Minibinder variants against the C. elegans MANF homolog

The binder covers a patch of the Caenorhabditis elegans mesencephalic astrocyte-derived neurotrophic factor (MANF) homolog where a helix bearing aromatic side chains lies between two largely polar loops. All structures and binding outcomes here are computed predictions, with no measurements behind them.

Target sequence: AAPQCEVCKKVLDDVMAKVPAGDKSKPDAIGKVIREHCETTRNKENKFCFYIGALPESATSIMNEVTKPLSWSMPTEKVCLEKLKGKDAQICELKYDKPLDWKTIDLKKMRVKELKNILGEWGEVCKGCTEKAELIKRIEELKPKYVKEEL

Starting binder, 66 residues: PLSAQDQRILDLIIDQIRRLLNAGPSARRAQEQAMRKLRAFLERHGLDADAEIAEFLRQFRAEQAQ

In silico complex, binder last:
Amino acid sequence: AAPQCEVCKKVLDDVMAKVPAGDKSKPDAIGKVIREHCETTRNKENKFCFYIGALPESATSIMNEVTKPLSWSMPTEKVCLEKLKGKDAQICELKYDKPLDWKTIDLKKMRVKELKNILGEWGEVCKGCTEKAELIKRIEELKPKYVKEEL
Amino acid sequence: PLSAQDQRILDLIIDQIRRLLNAGPSARRAQEQAMRKLRAFLERHGLDADAEIAEFLRQFRAEQAQ
Repeated sequence: AAPQCEVCKKVLDDVMAKVPAGDKSKPDAIGKVIREHCETTRNKENKFCFYIGALPESATSIMNEVTKPLSWSMPTEKVCLEKLKGKDAQICELKYDKPLDWKTIDLKKMRVKELKNILGEWGEVCKGCTEKAELIKRIEELKPKYVKEEL
Repeated sequence: PLSAQDQRILDLIIDQIRRLLNAGPSARRAQEQAMRKLRAFLERHGLDADAEIAEFLRQFRAEQAQ
């Protein structure tokens, strides 16, 4: 079975790896690293950051419910499952998309929304695109940059 | 035009406001804060905040009448 709260666990693990050893017991220091880390998140991780109140656009915050248990050295999975899941159900409902199988994929059979999601995952836009074929062309242009083929 | 990331952030802001408005008067402070965040976001990205907010509220009220 897929791990519960996988996005939450991933983000908090990345954050705690960035927190200096001397700061790992300090909720305010952890919170600063969370906010700095969240500035560069995209997609599902950015949603996680939004939900916990770590983005400037967040109107509500549960950051204390994140930073305090982390400062007590609680494992990130337990923080997610035992402290955060009950505060906002959206947090543990976040899941990463399945990786695309680039060897078998047929872009022409994909929906426009799915094609836009590919570009969005890469942080790219398709300026002036009005047709599906233009999206496909843009994706094929960018594919060597983001997709590494196996021998 | 908004980047794909900024459009997703806007969608999150809108979802946040919908949830708070549906929570009713007990969430008034949070509603006001969320509307300020929406306005700031729209203005930061060069959009007409008054027009966009008016259209959002029109749509929200129409949805409530169903």

On binder helix 1, Q5 and R8 hydrogen bond to the target's T41–N46 stretch, while I9, L12, I13 and Q16 lie across target K47, F50, Y51, E57 and A59. From helix 2, Q33, K37, F41 and R44 meet the target loop around E57. Mutations always refer to the binder, and each variant is compared with the baseline, the best design so far.

1. Per the model, Q16→Y probably lowers affinity sharply. The glutamine packs against target F50 and A59 and hydrogen bonds to the A59 backbone, whereas the tyrosine variant cannot be placed reliably. The ring may be too bulky for this spot.

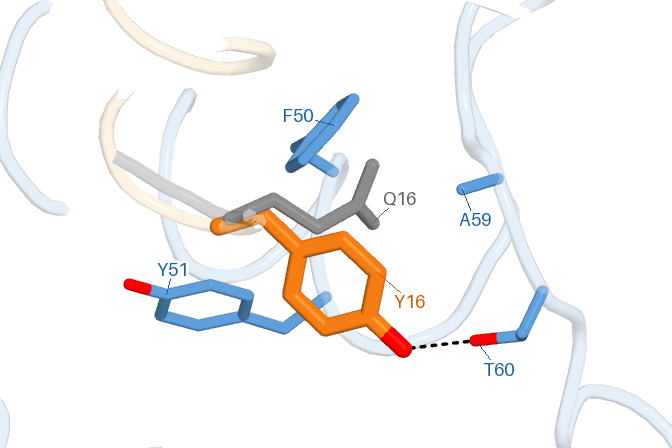
Q16→Y near target F50, Y51, A59 and T60, with the old binder overlaid on the new pose (old side chain gray, new orange, target residues blue). Here and below, any dashes link polar atoms that lie close in one sampled model; a bond that most other predictions lack is treated as absent in the text.

2. With Q5→Y, modelled binding moves upward. Hydrogen bonds to target N46 and the T41 backbone give way to packing against R42, whose long side chain plausibly suits an aromatic ring. Further along helix 1, Q16 gains hydrogen bonds to target S58 and T60, and binder L20 settles against T60. This variant becomes the baseline.

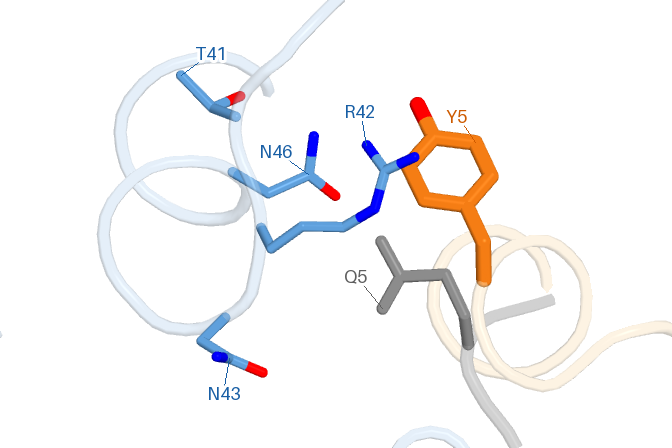
Q5→Y beside target T41, R42, N43 and N46.

3. Predicted binding with R19→T worsens. The helix 1 arginine rests against target Q90, but threonine, probably too short to reach, keeps no stable contact. Binder L20 also leaves target T60.

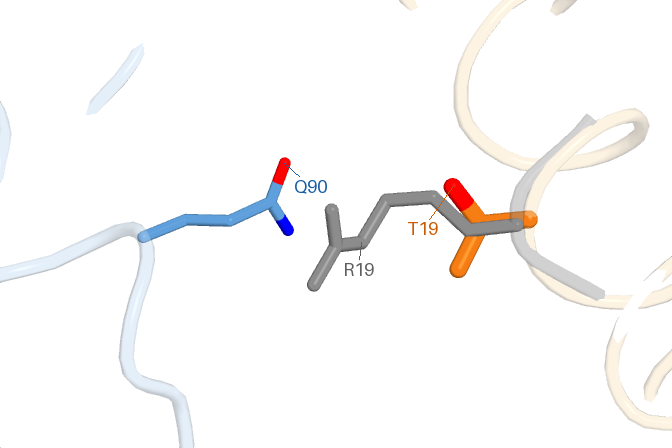
R19→T with target Q90.

4. Variant L12→Y is predicted to be strongly affinity-lowering. Leucine sits against target K47 and F50 in the middle of the interface, and with tyrosine no dependable binding arrangement emerges. A large, rigid ring with a polar tip likely does not fit here.

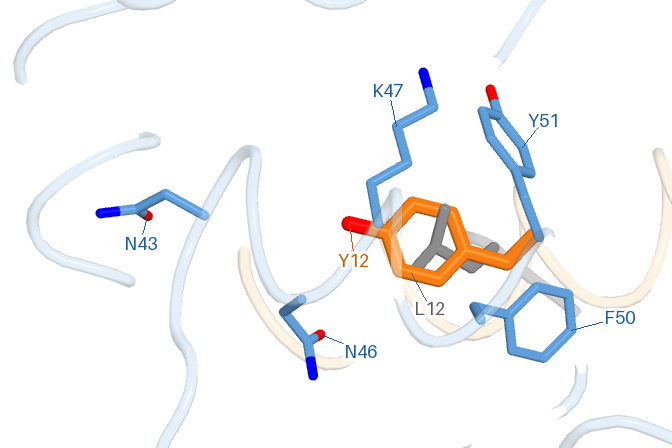
L12→Y among target N43, N46, K47, F50 and Y51.

5. The A30→Y variant is expected to bind about as well as the baseline. On helix 2, alanine only grazes target A59 and T60, while tyrosine packs against T60. Binder L12 also reaches target Y51, and binder Q33 hydrogen bonds to the A59 backbone. These additions bring no evident benefit, and A30 stays.

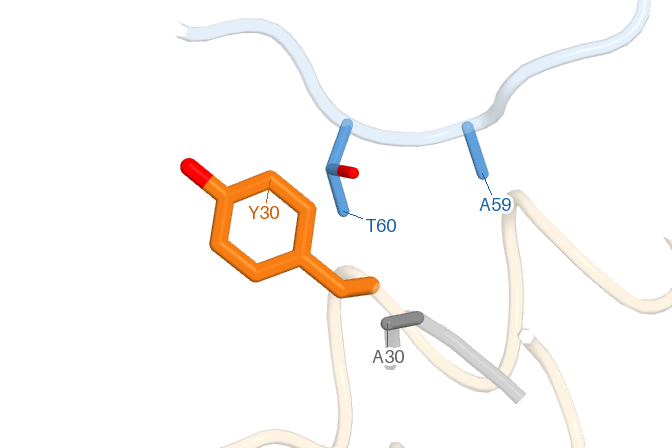
A30→Y beside target A59 and T60.

6. Per the model, Q33→K probably leaves affinity about where it is. Either side chain rests on target A59, and binder L12 adds contact with target Y51. The new charge finds no acidic partner, which may explain the indifference. Q33 is retained.

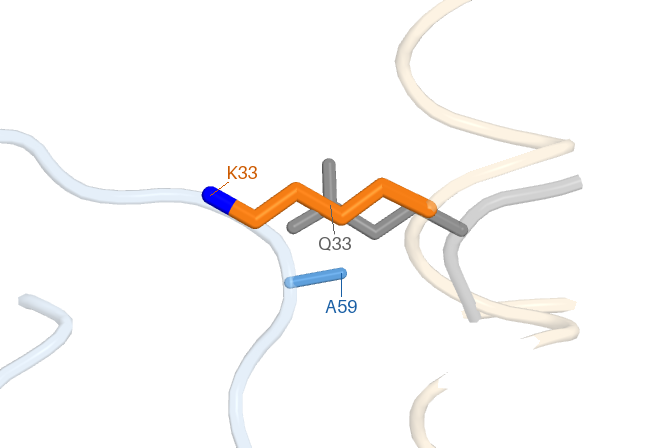
Q33→K next to target A59.

7. After A4→L, computed binding moves downward. Near the start of helix 1, alanine skims target G123, E124 and V125. Leucine instead packs against target K116 and L119, and binder R8 engages target K116 and N117. Meanwhile, binder Q16 loses its hydrogen bonds to target S58 and T60, and binder L20 loses T60. The binder seems to shift toward a neighbouring surface at the expense of more useful contacts.

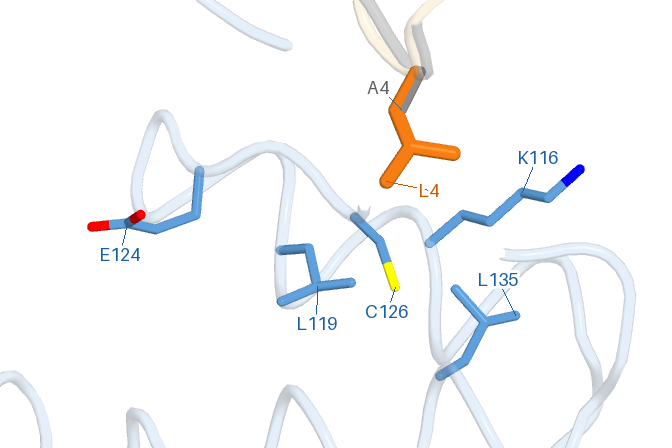
A4→L with target K116, L119, E124, C126 and L135, the old binder overlaid on the new pose.

8. Modelled binding with Q16→E worsens. Glutamate preserves the packing against target F50 and A59 and hydrogen bonds to A59 and T60, but the bond to S58 disappears, as does binder R19's contact with target Q90. Since the shape hardly changes, the likely cost is placing a charge in the interface and losing the amide's hydrogen bond donor.

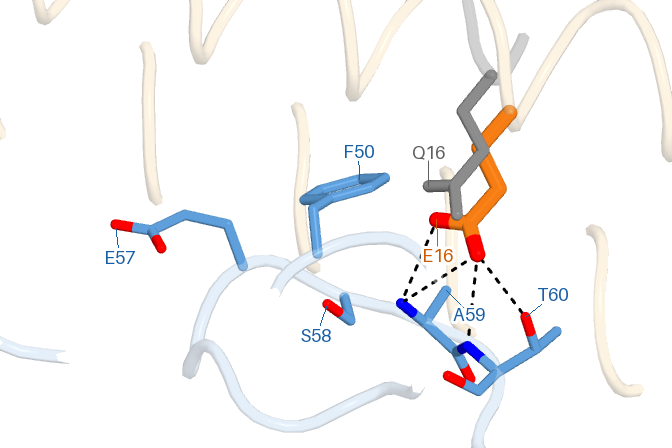
Q16→E among target F50, E57, S58, A59 and T60.

9. Variant L20→S is computed to be severely affinity-lowering. This helix 1 leucine covers target T60, and with serine the binder's placement becomes uncertain. A small polar side chain presumably cannot replace the nonpolar surface that leucine offers the threonine.

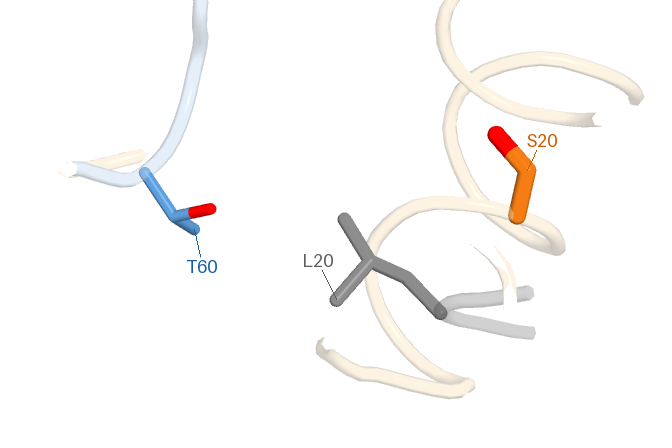
L20→S beside target T60.

10. The I13→M variant is predicted to bind slightly better. Methionine touches the same target residues as isoleucine, F50 and E57, while neighbouring L12 gains contact with target Y51. The flexible, unbranched chain may let helix 1 seat a little more snugly. M13 joins Y5 in the baseline.

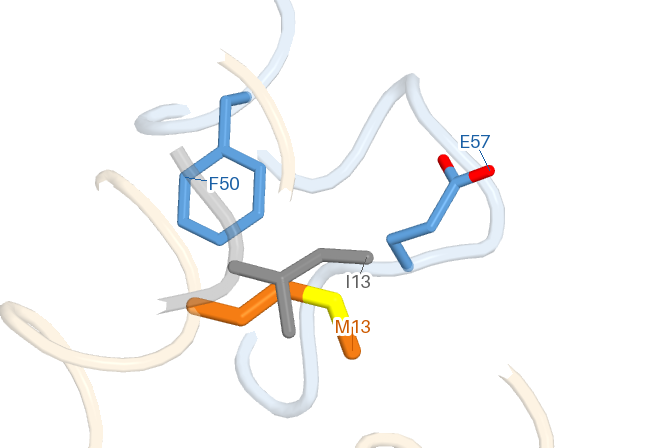
I13→M against target F50 and E57.

11. Per the model, F41→R probably reduces affinity. Arginine keeps phenylalanine's packing against target E57 and adds a salt bridge to it. However, binder Y5 loses target R42 and N46, and binder L20 loses target T60. One reading is that the new pairing on helix 2 pulls helix 1 out of position.

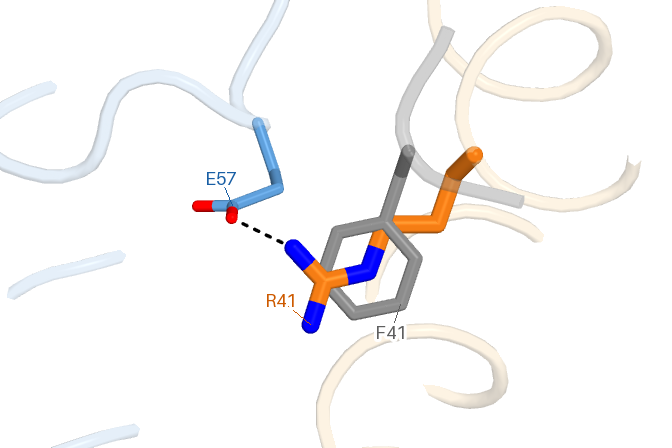
F41→R with target E57.

12. Following L12→M, predicted binding moves neither up nor down. Methionine retains target K47 and F50 and exchanges Y51 for N46, which binder Y5 no longer touches. A flexible nonpolar chain appears to fit where tyrosine does not. The baseline keeps leucine.

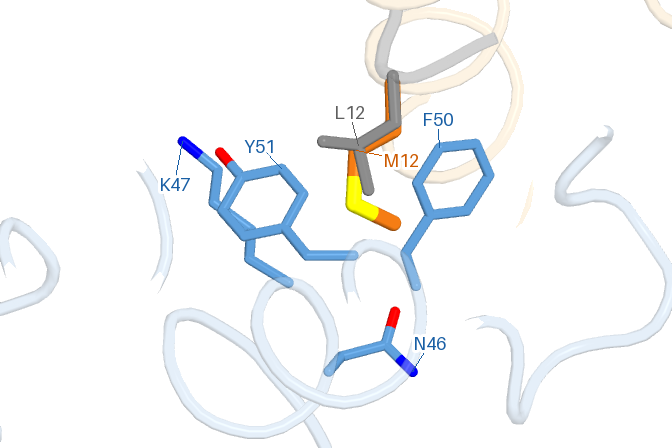
L12→M among target N46, K47, F50 and Y51.

13. Computed binding with F41→H holds. Histidine only brushes target E57, where phenylalanine packs, and binder R44 loses its salt bridge to that glutamate. Binder Y5 and L12 also release target N46 and Y51, respectively. These contacts therefore seem dispensable, though with nothing gained F41 stays.

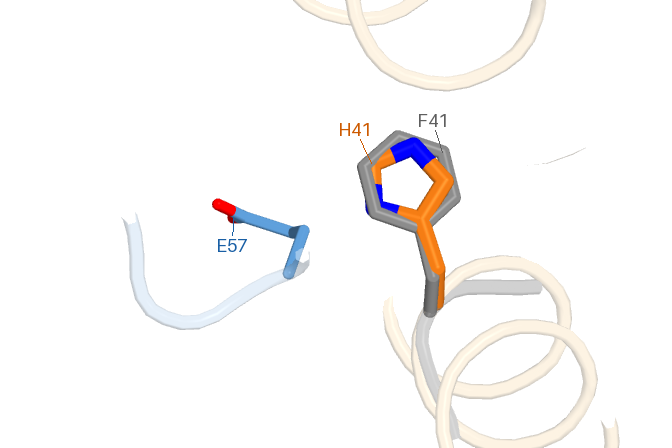
F41→H beside target E57.

14. Variant Q16→Y, now in a binder carrying Y5 and M13, is again predicted to be strongly affinity-lowering. The glutamine it replaces packs against target F50 and A59 and hydrogen bonds to S58, T60 and the A59 backbone. Tyrosine yields no trustworthy complex, so the changes elsewhere do not rescue it.

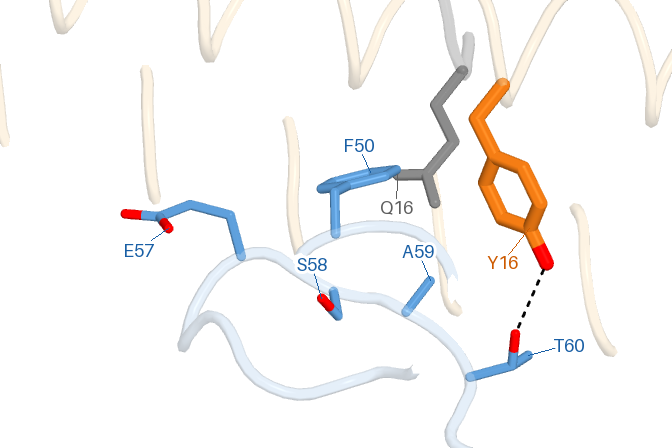
Q16→Y among target F50, E57, S58, A59 and T60.

15. The A34→G variant is expected to bind about the same. Both residues make only glancing contact with target A59 from helix 2. Other contacts reshuffle: binder Q33 gains a hydrogen bond to the A59 backbone, for example, while binder Y5 leaves target R42. The methyl group seems to matter little, and A34 remains.

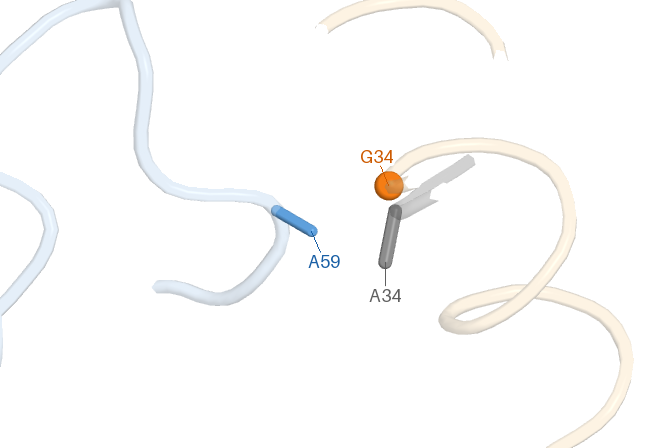
A34→G near target A59.

16. Per the model, R19→H probably weakens binding. In this baseline, arginine both packs against target Q90 and hydrogen bonds to it, whereas histidine scarcely reaches it. Binder R8 also comes close to the like-charged target K47. Together with the threonine result, this suggests that position 19 needs length.

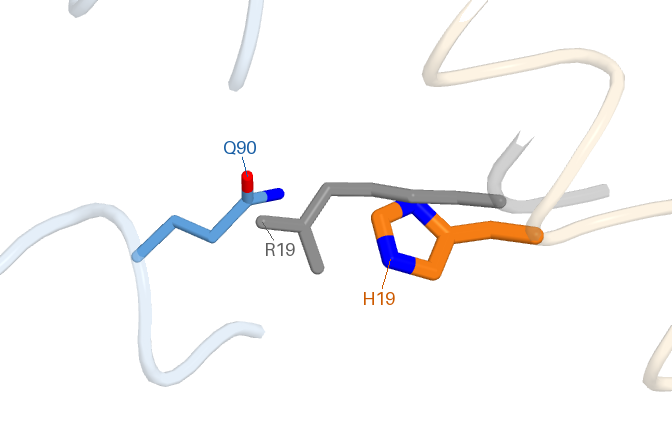
R19→H with target Q90.

17. With Q16→S, modelled binding moves steeply downward. Serine makes only faint contact with target F50 and A59 and none of glutamine's hydrogen bonds to the S58–T60 loop. Binder Y5, L12 and Q33 lose packing too. Polarity alone appears insufficient without the reach to span the gap.

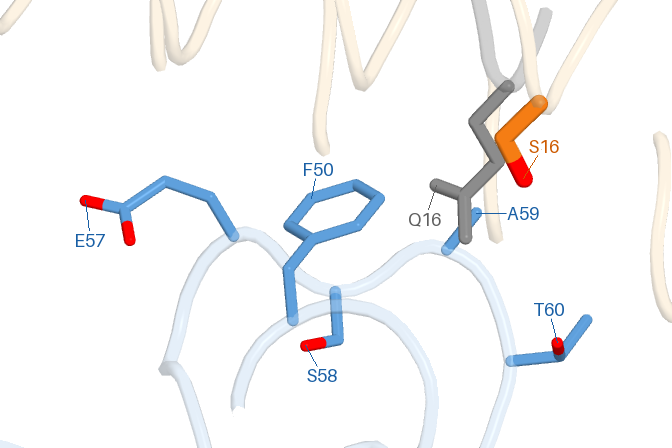
Q16→S among target F50, E57, S58, A59 and T60.

18. Variant F41→Y is computed to be affinity-preserving. Tyrosine lies against target E57 as phenylalanine does. The contacts that binder Y5, L12 and R44 lose in the F41→H variant are lost again, while binder P1, A4 and Q7 pick up target K127, E124 and V125. The position seems tolerant of different rings, and F41 is kept.

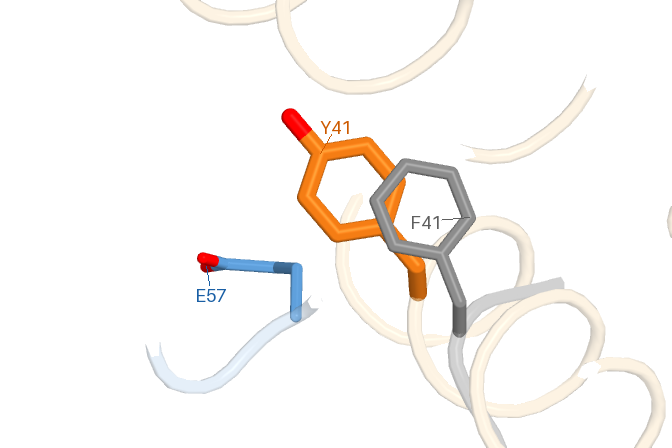
F41→Y next to target E57.

19. The R8→Q variant is predicted to bind better. Arginine offers a hydrogen bond to target N43, whereas glutamine bonds to the N43 backbone and to N46, and packs against N43 and K47. A neutral amide plausibly suits this patch because target R42 and K47 make it unwelcoming to another positive charge. Q8 enters the baseline.

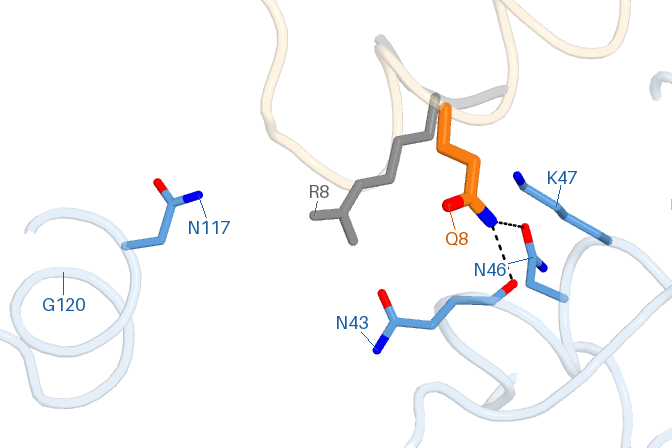
R8→Q with target N43, N46, K47, N117 and G120.

The best design overall is Q5→Y/R8→Q/I13→M. It is predicted to bind far better than the starting binder, and its interface is modelled with confidence.

Final sequence: PLSAYDQQILDLMIDQIRRLLNAGPSARRAQEQAMRKLRAFLERHGLDADAEIAEFLRQFRAEQAQ

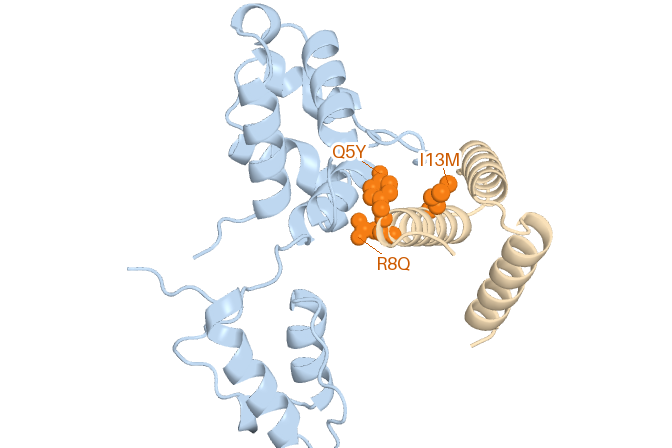
The whole final complex, with the target pale blue, the binder pale orange and the Q5→Y/R8→Q/I13→M side chains as orange spheres.

The predictions favor a binder whose first helix carries the interface. They call for glutamine at position 16, lying on target F50 and hydrogen bonding to the S58–T60 loop, where tyrosine, serine and glutamate all fare worse. Around it they favor nonpolar side chains: leucine or methionine at 12 against target K47 and F50, methionine by a small margin at 13, and leucine at 20 over target T60. Toward the ends of the helix, they prefer tyrosine at 5 against target R42, a neutral amide at 8 beside target N43 and N46, and arginine at 19 to reach target Q90.

Helix 2 is more forgiving in the models, accepting the mutations tested at positions 30, 33 and 34 and other rings at 41. The predictions argue against tyrosine at 12, shorter polar side chains at 19 or 20, leucine at 4 and arginine at 41. The last two each add a local contact while helix 1 loses contact with target T60, so any new interaction is best judged by what happens across the whole interface.